A lone tryptophan sits on a β-strand of the redox-sensing transcriptional repressor Rex from Pirellulales bacterium, in a site that extends across neighbouring helices. This protein, or possibly one domain of it, was the target for a 75-residue minibinder.

Target sequence: MSPDSGKPKSGRDIKTLINDIENFLGYNDVSDAIVVGVGHLGEAFMRYKGFSEFGLNVLAGFDLDETKIGKKVDGKEIFSMDKMSNLISRLKVNIAILTVPSDAANAVSKLLVSSGIKAIWNFATIHLDVPEDIVVENVNLASSLAVLSHKLNKKILKENK

Starting binder: SDDEEVFATLFEEDGKLYLKVIIEDDDEVEVGTFDIEELLTGAGLDDEGYRVIAEQLDEVLRRSFRRLLRRIRRQ

This is the structural model for those sequences.
């Protein structure tokens, strides 16, 4: 209930308090995810240790490719997409990491919504047409890296010369 | 500043996904071309270019995840 109203004074940083509450509620409520689309990026995300360090637990992958279904990446199984609804419900998964090709992204997002997903972390670089109550976070990795360019430029120039 | 620009692009070659990073100053300087799986799994950490880019990629993902969590909370 502490408003961010612009009297920065004594005792407690209101932004720090708000961040603490948000971390507690969000971290505990939405920590599990699935990877949907196990191409090169999806497979890399299934192996990526940084997610667990952020508090995100990747449970499984999903794909349509028969040559991938039933295999494991970093001990996590790849399931057929036709099992998504059942497994999202049984695993109580709230977050889907969407790494399918952009031309499949909207069809897969509809399947995710009908399967009960609450949030889509979208790496497919296309707008998703989903209901307003579904949270979507869009990422373009290359563009996002370029935006952080000031730190990158300085570090790389100093260390590579 | 006005005299440096960073460009990054994602591309596939020989069945692998790469991130190419270029810094332009007076001359075009290619920082490198990085295998995304190696960046994300830490396989190239003894290479200074890989280490720097991997740290930035970690930060991109961490910030994006924090935004995702905040938006979930506003529901």
């Amino acid at each position: 209930m502490s408003p961010d109203s612009g009297k920065p004074k004594s005792g407690r940083d209101i932004k720090t308090l708000i961040n603490d509450i948000e971390n507690f509620l969000g971290y505990n409520d939405v920590s599990d995810a699935i990877v949907v689309g196990v191409g090169h990026l999806g497979e890399a995300f299934m192996r990526y240790k940084g997610f667990s360090e952020f508090g995100l637990n990747v449970l499984a992958g999903f794909d349509l490719d028969e040559t991938k279904i039933g295999k494991k990446v970093d001990g996590k199984e790849i399931f057929s997409m036709d099992k998504m609804s059942n497994l999202i419900s049984r695993l109580k998964v709230n977050i889907a990491i969407l790494t399918v090709p952009s031309d499949a992204a909207n069809a897969v997002s509809k399947l995710l919504v009908s399967s009960g997903i609450k949030a889509i972390w979208n790496f497919a670089t296309i707008h998703l047409d989903v209901p307003e109550d579904i949270v979507v976070e869009n990422v373009n990795l290359a563009s996002s890296l370029a935006v952080l360019s000031h730190k990158l430029n300085k570090k790389i120039l100093k260390e590579n010369k | 500043s006005d005299d440096e620009e960073v460009f990054a692009t994602l591309f596939e070659e020989d069945g692998k996904l790469y991130l190419k990073v270029i810094i332009e100053d007076d001359d075009e300087v290619e920082v490198g071309t990085f295998d995304i799986e190696e960046l994300l799994t830490g396989a190239g950490l003894d290479d200074e270019g890989y280490r720097v880019i991997a740290e930035q990629l970690d930060e991109v993902l961490r910030r994006s995840f924090r935004r995702l969590l905040r938006r979930i909370r506003r529901q």

All structures were computed, and each change in binding reflects a prediction model's assessment of the interface, not a measurement.

The starting binder laid its second helix across Trp121 and nearby hydrophobic residues, while its first helix and strands met the target's helices. Each design was built from, and compared with, the baseline, the best sequence up to that point. Substitutions always refer to the binder, and three-letter names to the target unless marked otherwise.

## Design 1: positions 4 and 57

Changing glutamate 4 to serine and leucine 57 to isoleucine decreased predicted affinity. Loop position 4 exchanged a marginal contact with Leu157 for one with His150. In the second helix, isoleucine rested against Leu145, which leucine had only grazed, but binder Val52 lost Ile156. Branching near the backbone may have suited this helix poorly.

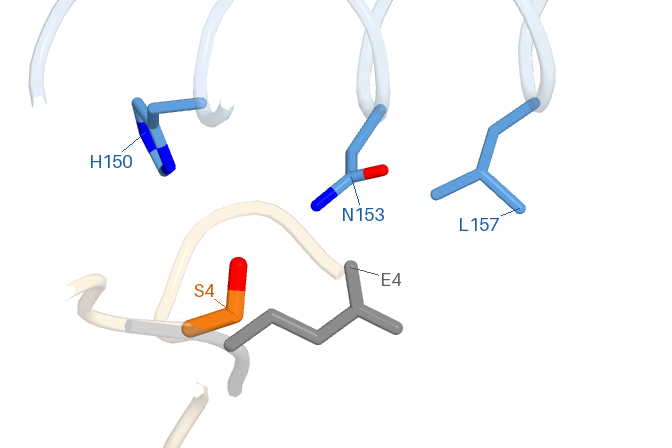
Glutamate 4 to serine near His150, Asn153 and Leu157, with the old side chain gray, the new one orange and target residues blue. Throughout, dashed lines are the polar contacts of just the one model drawn; some don't hold up in repeat predictions, and the text doesn't count them.

## Design 2: positions 69 and 72

Leucine 69 to serine and isoleucine 72 to glutamine, both in the second helix, left predicted affinity about unchanged. Neither residue at 69 engaged the target steadily. Glutamine kept Ile95 and Ala119, and binder Leu68 took over Val135, perhaps compensating.

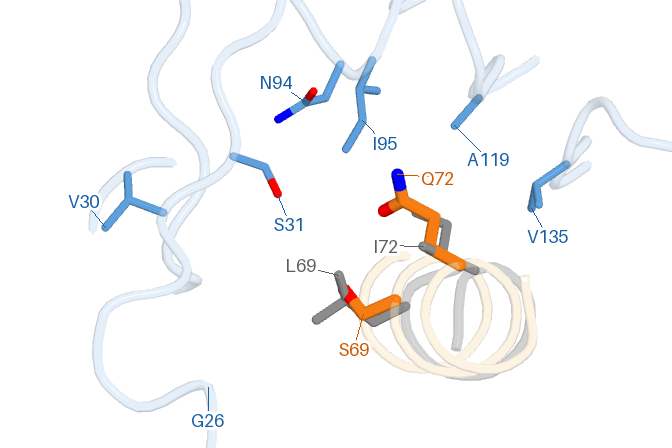
Isoleucine 72 to glutamine and leucine 69 to serine, with Ser31, Ile95, Ala119 and Val135.

## Design 3: positions 15 and 69

With glycine 15 to aspartate and leucine 69 to arginine, predicted affinity increased. The loop aspartate retained glycine's backbone hydrogen bond to His40 and added another, plausibly securing this edge of the interface. Arginine only brushed the region around Asn28 and Phe54. Both substitutions entered the baseline.

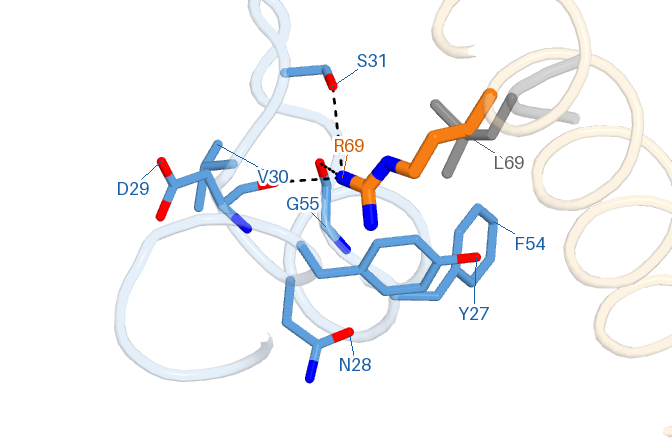
Leucine 69 to arginine beside Asn28, Asp29, Ser31, Phe54 and Gly55.

## Design 4: positions 60 and 64

Valine 60 to serine and serine 64 to phenylalanine sharply decreased predicted affinity, and the binder could not be placed reliably. In the baseline's second helix, valine lay against Ser144, Leu145 and Leu148, and serine hydrogen-bonded to Trp121 and Glu137. The pair probably removed hydrophobic contact while crowding a small polar site.

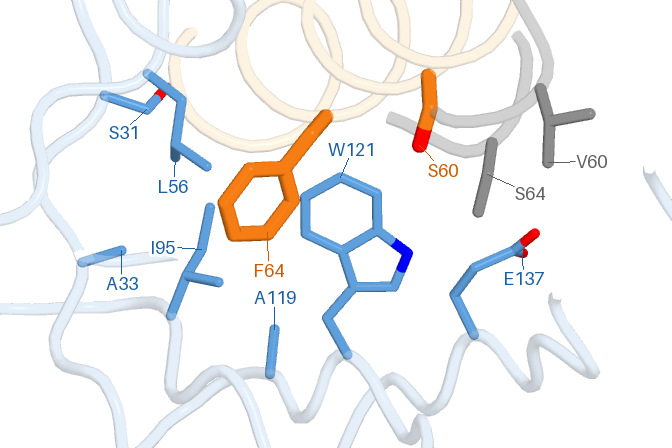
Serine 64 to phenylalanine and valine 60 to serine, overlaid on the baseline pose, with Ile95, Trp121 and Glu137.

## Design 5: positions 16 and 57

Predicted affinity fell steeply with lysine 16 to isoleucine and leucine 57 to aspartate, and no dependable binding arrangement emerged. The second-strand lysine had hardly reached His40, whereas leucine had rested on Leu145. A carboxylate on that nonpolar surface was the likelier cause.

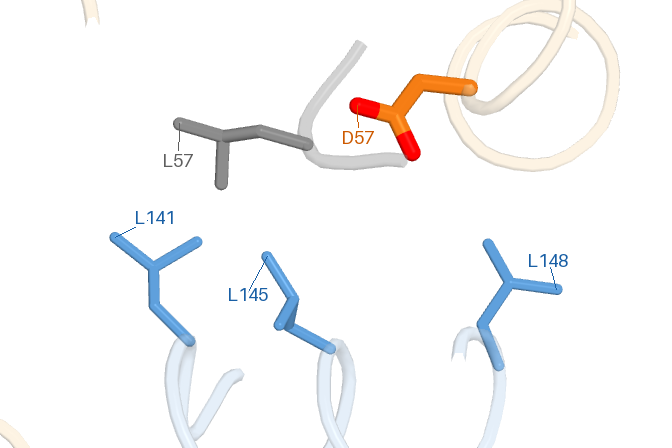
Leucine 57 to aspartate, overlaid on the baseline pose, with Leu141, Leu145 and Leu148.

## Design 6: positions 17 and 61

Leucine 17 to histidine and leucine 61 to methionine lowered predicted affinity. On the second strand, histidine kept Leu41 but lost His40, and binder Asp15 lost its added hydrogen bond. In the second helix, methionine stayed among Phe45, Tyr48, Trp121 and Phe123, gaining Phe51 and Phe54 but releasing Leu141. The wider aromatic contact apparently did not offset the losses.

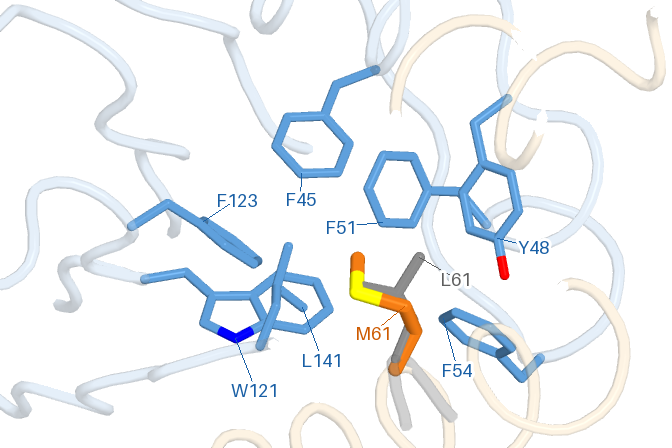
Leucine 61 to methionine among Phe45, Tyr48, Phe51, Phe54, Trp121, Phe123 and Leu141.

## Design 7: positions 25 and 40

A large decrease in predicted affinity followed aspartate 25 to glutamate and leucine 40 to histidine. Loop position 25 had no steady contact in either form. The first-helix leucine had covered Ala44, Phe45 and Tyr48; histidine shifted to Tyr48, Lys49 and Gly50. Despite its hydrogen bond to the Gly50 backbone, the polar ring seemed a poor replacement for a hydrophobic anchor.

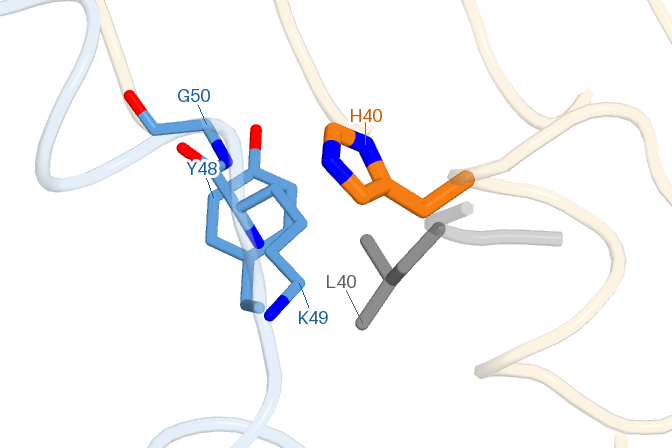
Leucine 40 to histidine near Tyr48, Lys49 and Gly50, with the old binder overlaid on the new pose.

## Design 8: positions 58 and 65

Aspartate 58 to phenylalanine and phenylalanine 65 to asparagine, in the second helix, had little effect on predicted affinity. Position 58 traded a hydrogen bond with Tyr48 for contact with Gly50, Glu53 and Phe54. Asparagine retained Phe54 and Trp121 but not Gly55 or Leu56. Gains and losses may have cancelled.

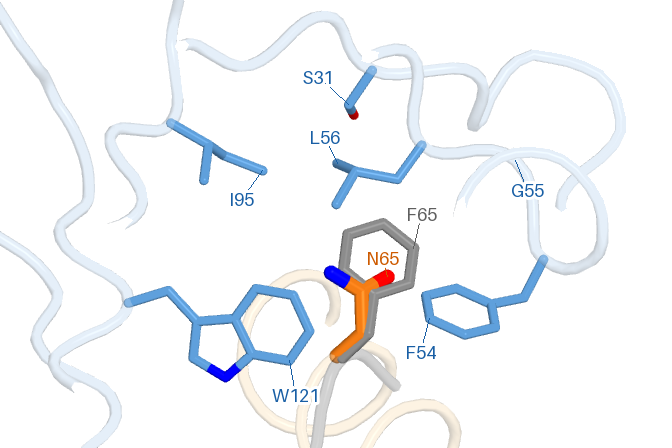
Phenylalanine 65 to asparagine, with Phe54, Gly55, Leu56 and Trp121.

## Design 9: positions 25 and 71

Predicted affinity held steady with aspartate 25 to threonine and arginine 71 to serine. Threonine grazed Lys154. Late in the second helix, serine kept Val135 but gave up arginine's salt bridge to Glu137 and hydrogen bond to the Val136 backbone. Those bonds appeared dispensable, although new contacts around Leu157 may have compensated.

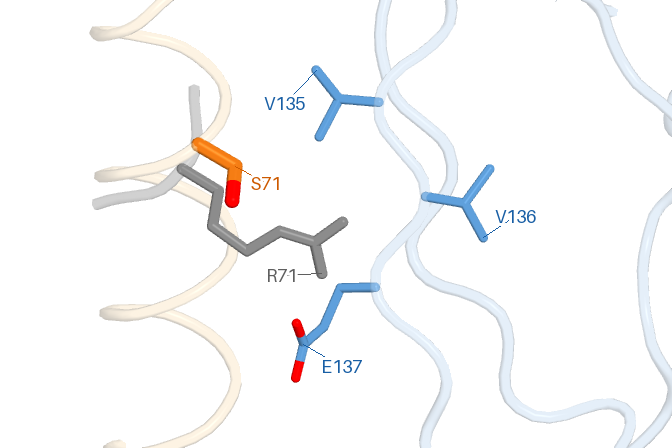
Arginine 71 to serine beside Val135, Val136 and Glu137.

## Design 10: positions 17 and 56

Leucine 17 to valine and glutamine 56 to valine decreased predicted affinity. Both shorter side chains seemed to lack reach: position 17 lost Leu41, and position 56, in the second helix, kept Leu145 and Leu148 but lost Leu152. Binder Asp15 again forfeited its added bond to His40.

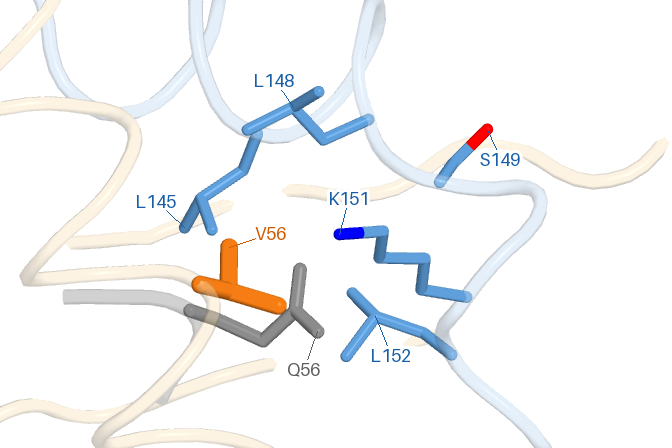
Glutamine 56 to valine near Leu145, Leu148 and Leu152.

## Design 11: positions 8 and 75

Alanine 8 to proline and glutamine 75 to phenylalanine also reduced predicted affinity. Proline added Ala146 to alanine's contact with Ala142, but binder Val6 lost Ala146 and His150, possibly because proline distorted the first strand. The terminal phenylalanine kept Val135 but lost glutamine's hydrogen bond to the Asp133 backbone.

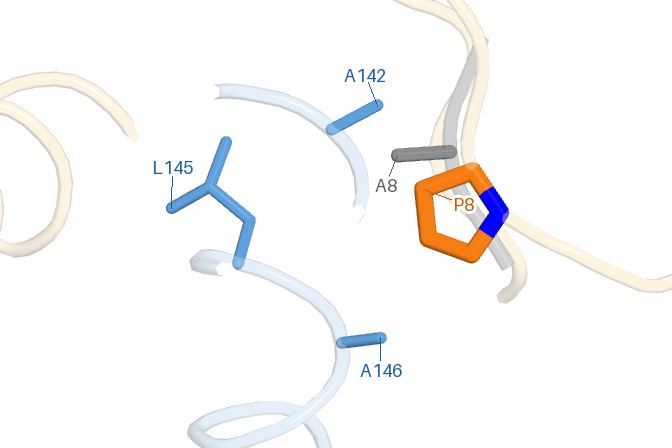
Alanine 8 to proline, with Ala142, Leu145 and Ala146.

## Design 12: positions 4 and 73

No clear change in predicted affinity came from glutamate 4 to leucine and arginine 73 to lysine. Leucine preserved a backbone hydrogen bond to His150 and settled against His150, Asn153 and Lys154. Near the second helix's end, lysine replaced a faint Asn28 contact with a salt bridge to Asp29. These peripheral additions apparently mattered little.

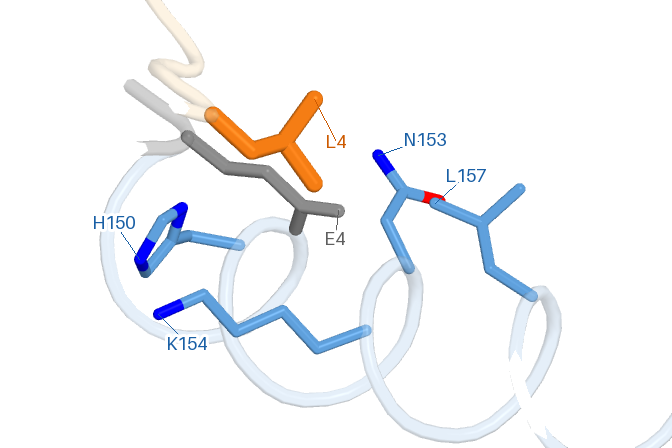
Glutamate 4 to leucine beside His150, Asn153 and Lys154.

## Design 13: positions 41 and 57

Threonine 41 to isoleucine and leucine 57 to phenylalanine greatly decreased predicted affinity. First-helix position 41 remained against Arg47. Phenylalanine kept Leu145 and reached Leu141, which binder Leu61 lost. The ring may have crowded its neighbour, though the contacts scarcely explained so large a decrease.

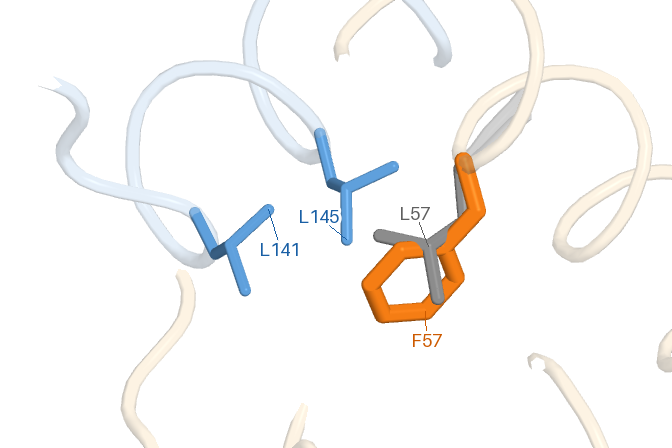
Leucine 57 to phenylalanine, with Leu141 and Leu145.

## Design 14: positions 4 and 69

Glutamate 4 to valine and arginine 69 to leucine left predicted affinity essentially level. The backbone bond to His150 survived, and leucine merely skimmed Ser31. Since arginine could be reverted without evident cost, binder Asp15 was the likelier source of the increase in design 3.

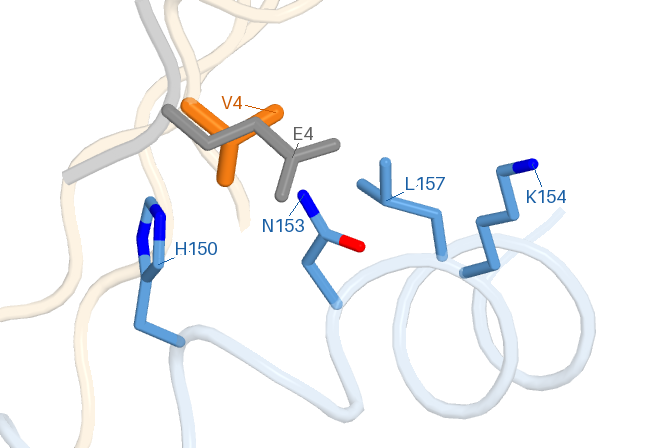
Glutamate 4 to valine near His150, Asn153, Lys154 and Leu157.

## Design 15: positions 19 and 68

Predicted affinity decreased with leucine 19 to tryptophan and leucine 68 to histidine. On the second strand, tryptophan kept Leu145 but exchanged Ala142 for Leu141, while binder Val6 and Leu57 lost contacts, suggesting excess bulk. The second-helix histidine stayed beside Trp121 and hydrogen-bonded to the Val135 backbone, but left the hydrophobic Ile95.

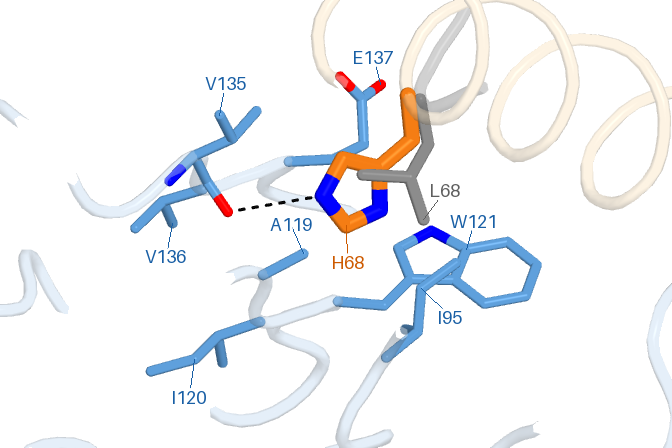
Leucine 68 to histidine among Ile95, Ala119, Trp121, Val135 and Glu137.

## Design 16: positions 23 and 29

Isoleucine 23 to valine and valine 29 to threonine barely altered predicted affinity. The second-strand valine lost Asn153 but retained Leu157, probably enough to preserve the hydrophobic contact. Third-strand position 29 never engaged the target steadily.

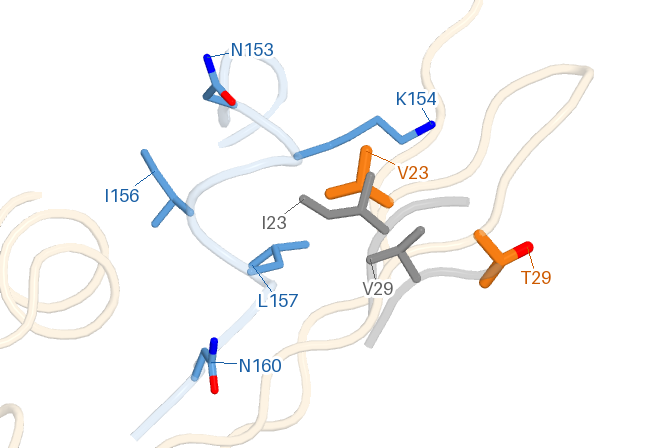
Isoleucine 23 to valine and valine 29 to threonine, with Asn153 and Leu157.

## Design 17: positions 40 and 57

Leucine 40 to isoleucine and leucine 57 to lysine brought a decrease in predicted affinity. Isoleucine preserved Ala44, Phe45 and Tyr48. Lysine left Leu145 for Tyr48, and binder Leu61 lost Leu141, implicating the charged side chain more than the conservative substitution.

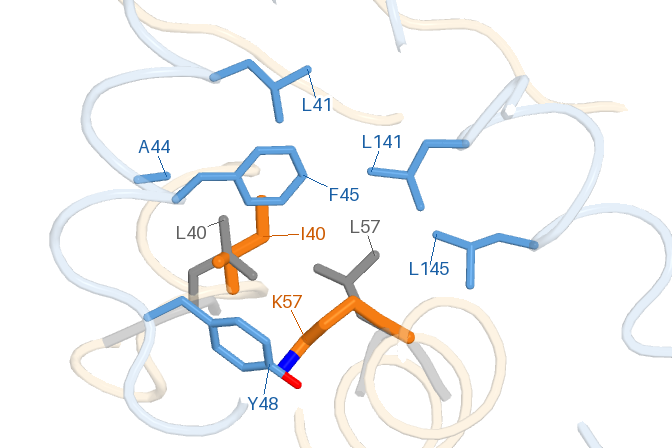
Leucine 40 to isoleucine and leucine 57 to lysine, with Ala44, Phe45, Tyr48, Leu141 and Leu145.

## Design 18: positions 16 and 37

Lysine 16 to glutamate and glutamate 37 to methionine increased predicted affinity. Position 16 still only brushed His40. In the first helix, glutamate 37 had formed a salt bridge with Arg47 but lay near the like-charged Glu43; methionine lay against both and Ala44. Replacing repulsion with nonpolar contact plausibly helped, although neither substitution was tested alone. Both were kept.

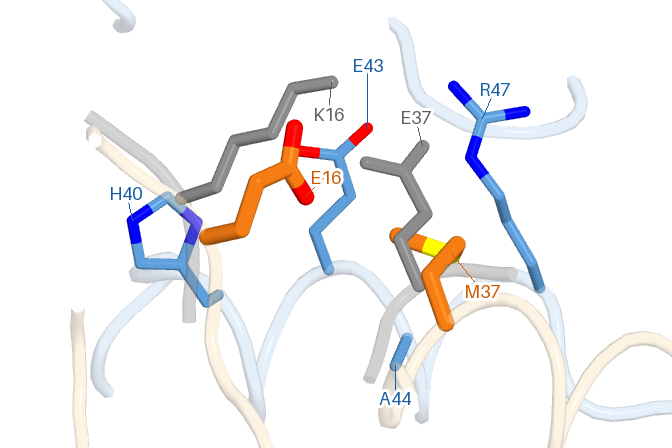
Glutamate 37 to methionine and lysine 16 to glutamate, with His40, Glu43, Ala44 and Arg47.

## The final design and the site's preferences

Design 18 was the best overall, with a confidently modelled interface and higher predicted affinity than the start. It carried glycine 15 to aspartate, lysine 16 to glutamate, glutamate 37 to methionine and leucine 69 to arginine.

Final binder: SDDEEVFATLFEEDDELYLKVIIEDDDEVEVGTFDIMELLTGAGLDDEGYRVIAEQLDEVLRRSFRRLRRRIRRQ

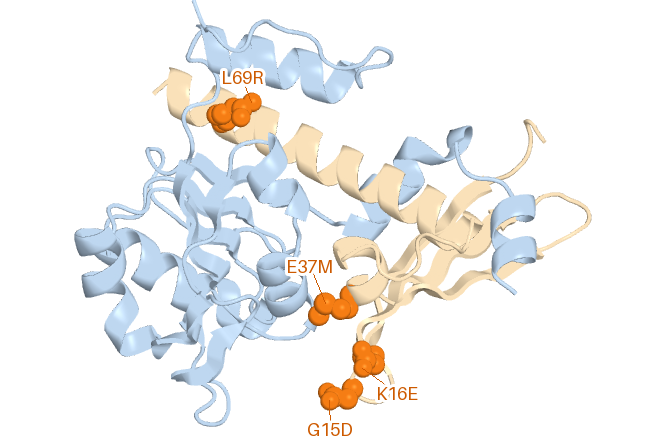
The final complex, with the target pale blue, the binder pale orange and side chains differing from the start as orange spheres.

Because substitutions came in pairs, preferences at single positions remained inferences. The predictions favored a core of moderately sized aliphatic binder residues: Leu40 and Leu61 against Phase45 and Tyr48, Leu17 against Leu41, Leu19 and Val60 along the helix bearing Leu145, and Leu68 beside Trp121. They also favored a small hydrogen-bonding residue at 64 and leucine at 57, where every replacement accompanied a predicted decrease.

At the edges, the predictions favored aspartate at 15, facing His40, and an uncharged, flexible side chain at 37, between Glu43 and Arg47. Positions 4, 23, 69, 71 and 72 tolerated change, and an extra peripheral salt bridge brought no evident benefit. They disfavored charge at 57, histidine at 40, proline at 8 and large aromatic rings at 19, 57 or 64.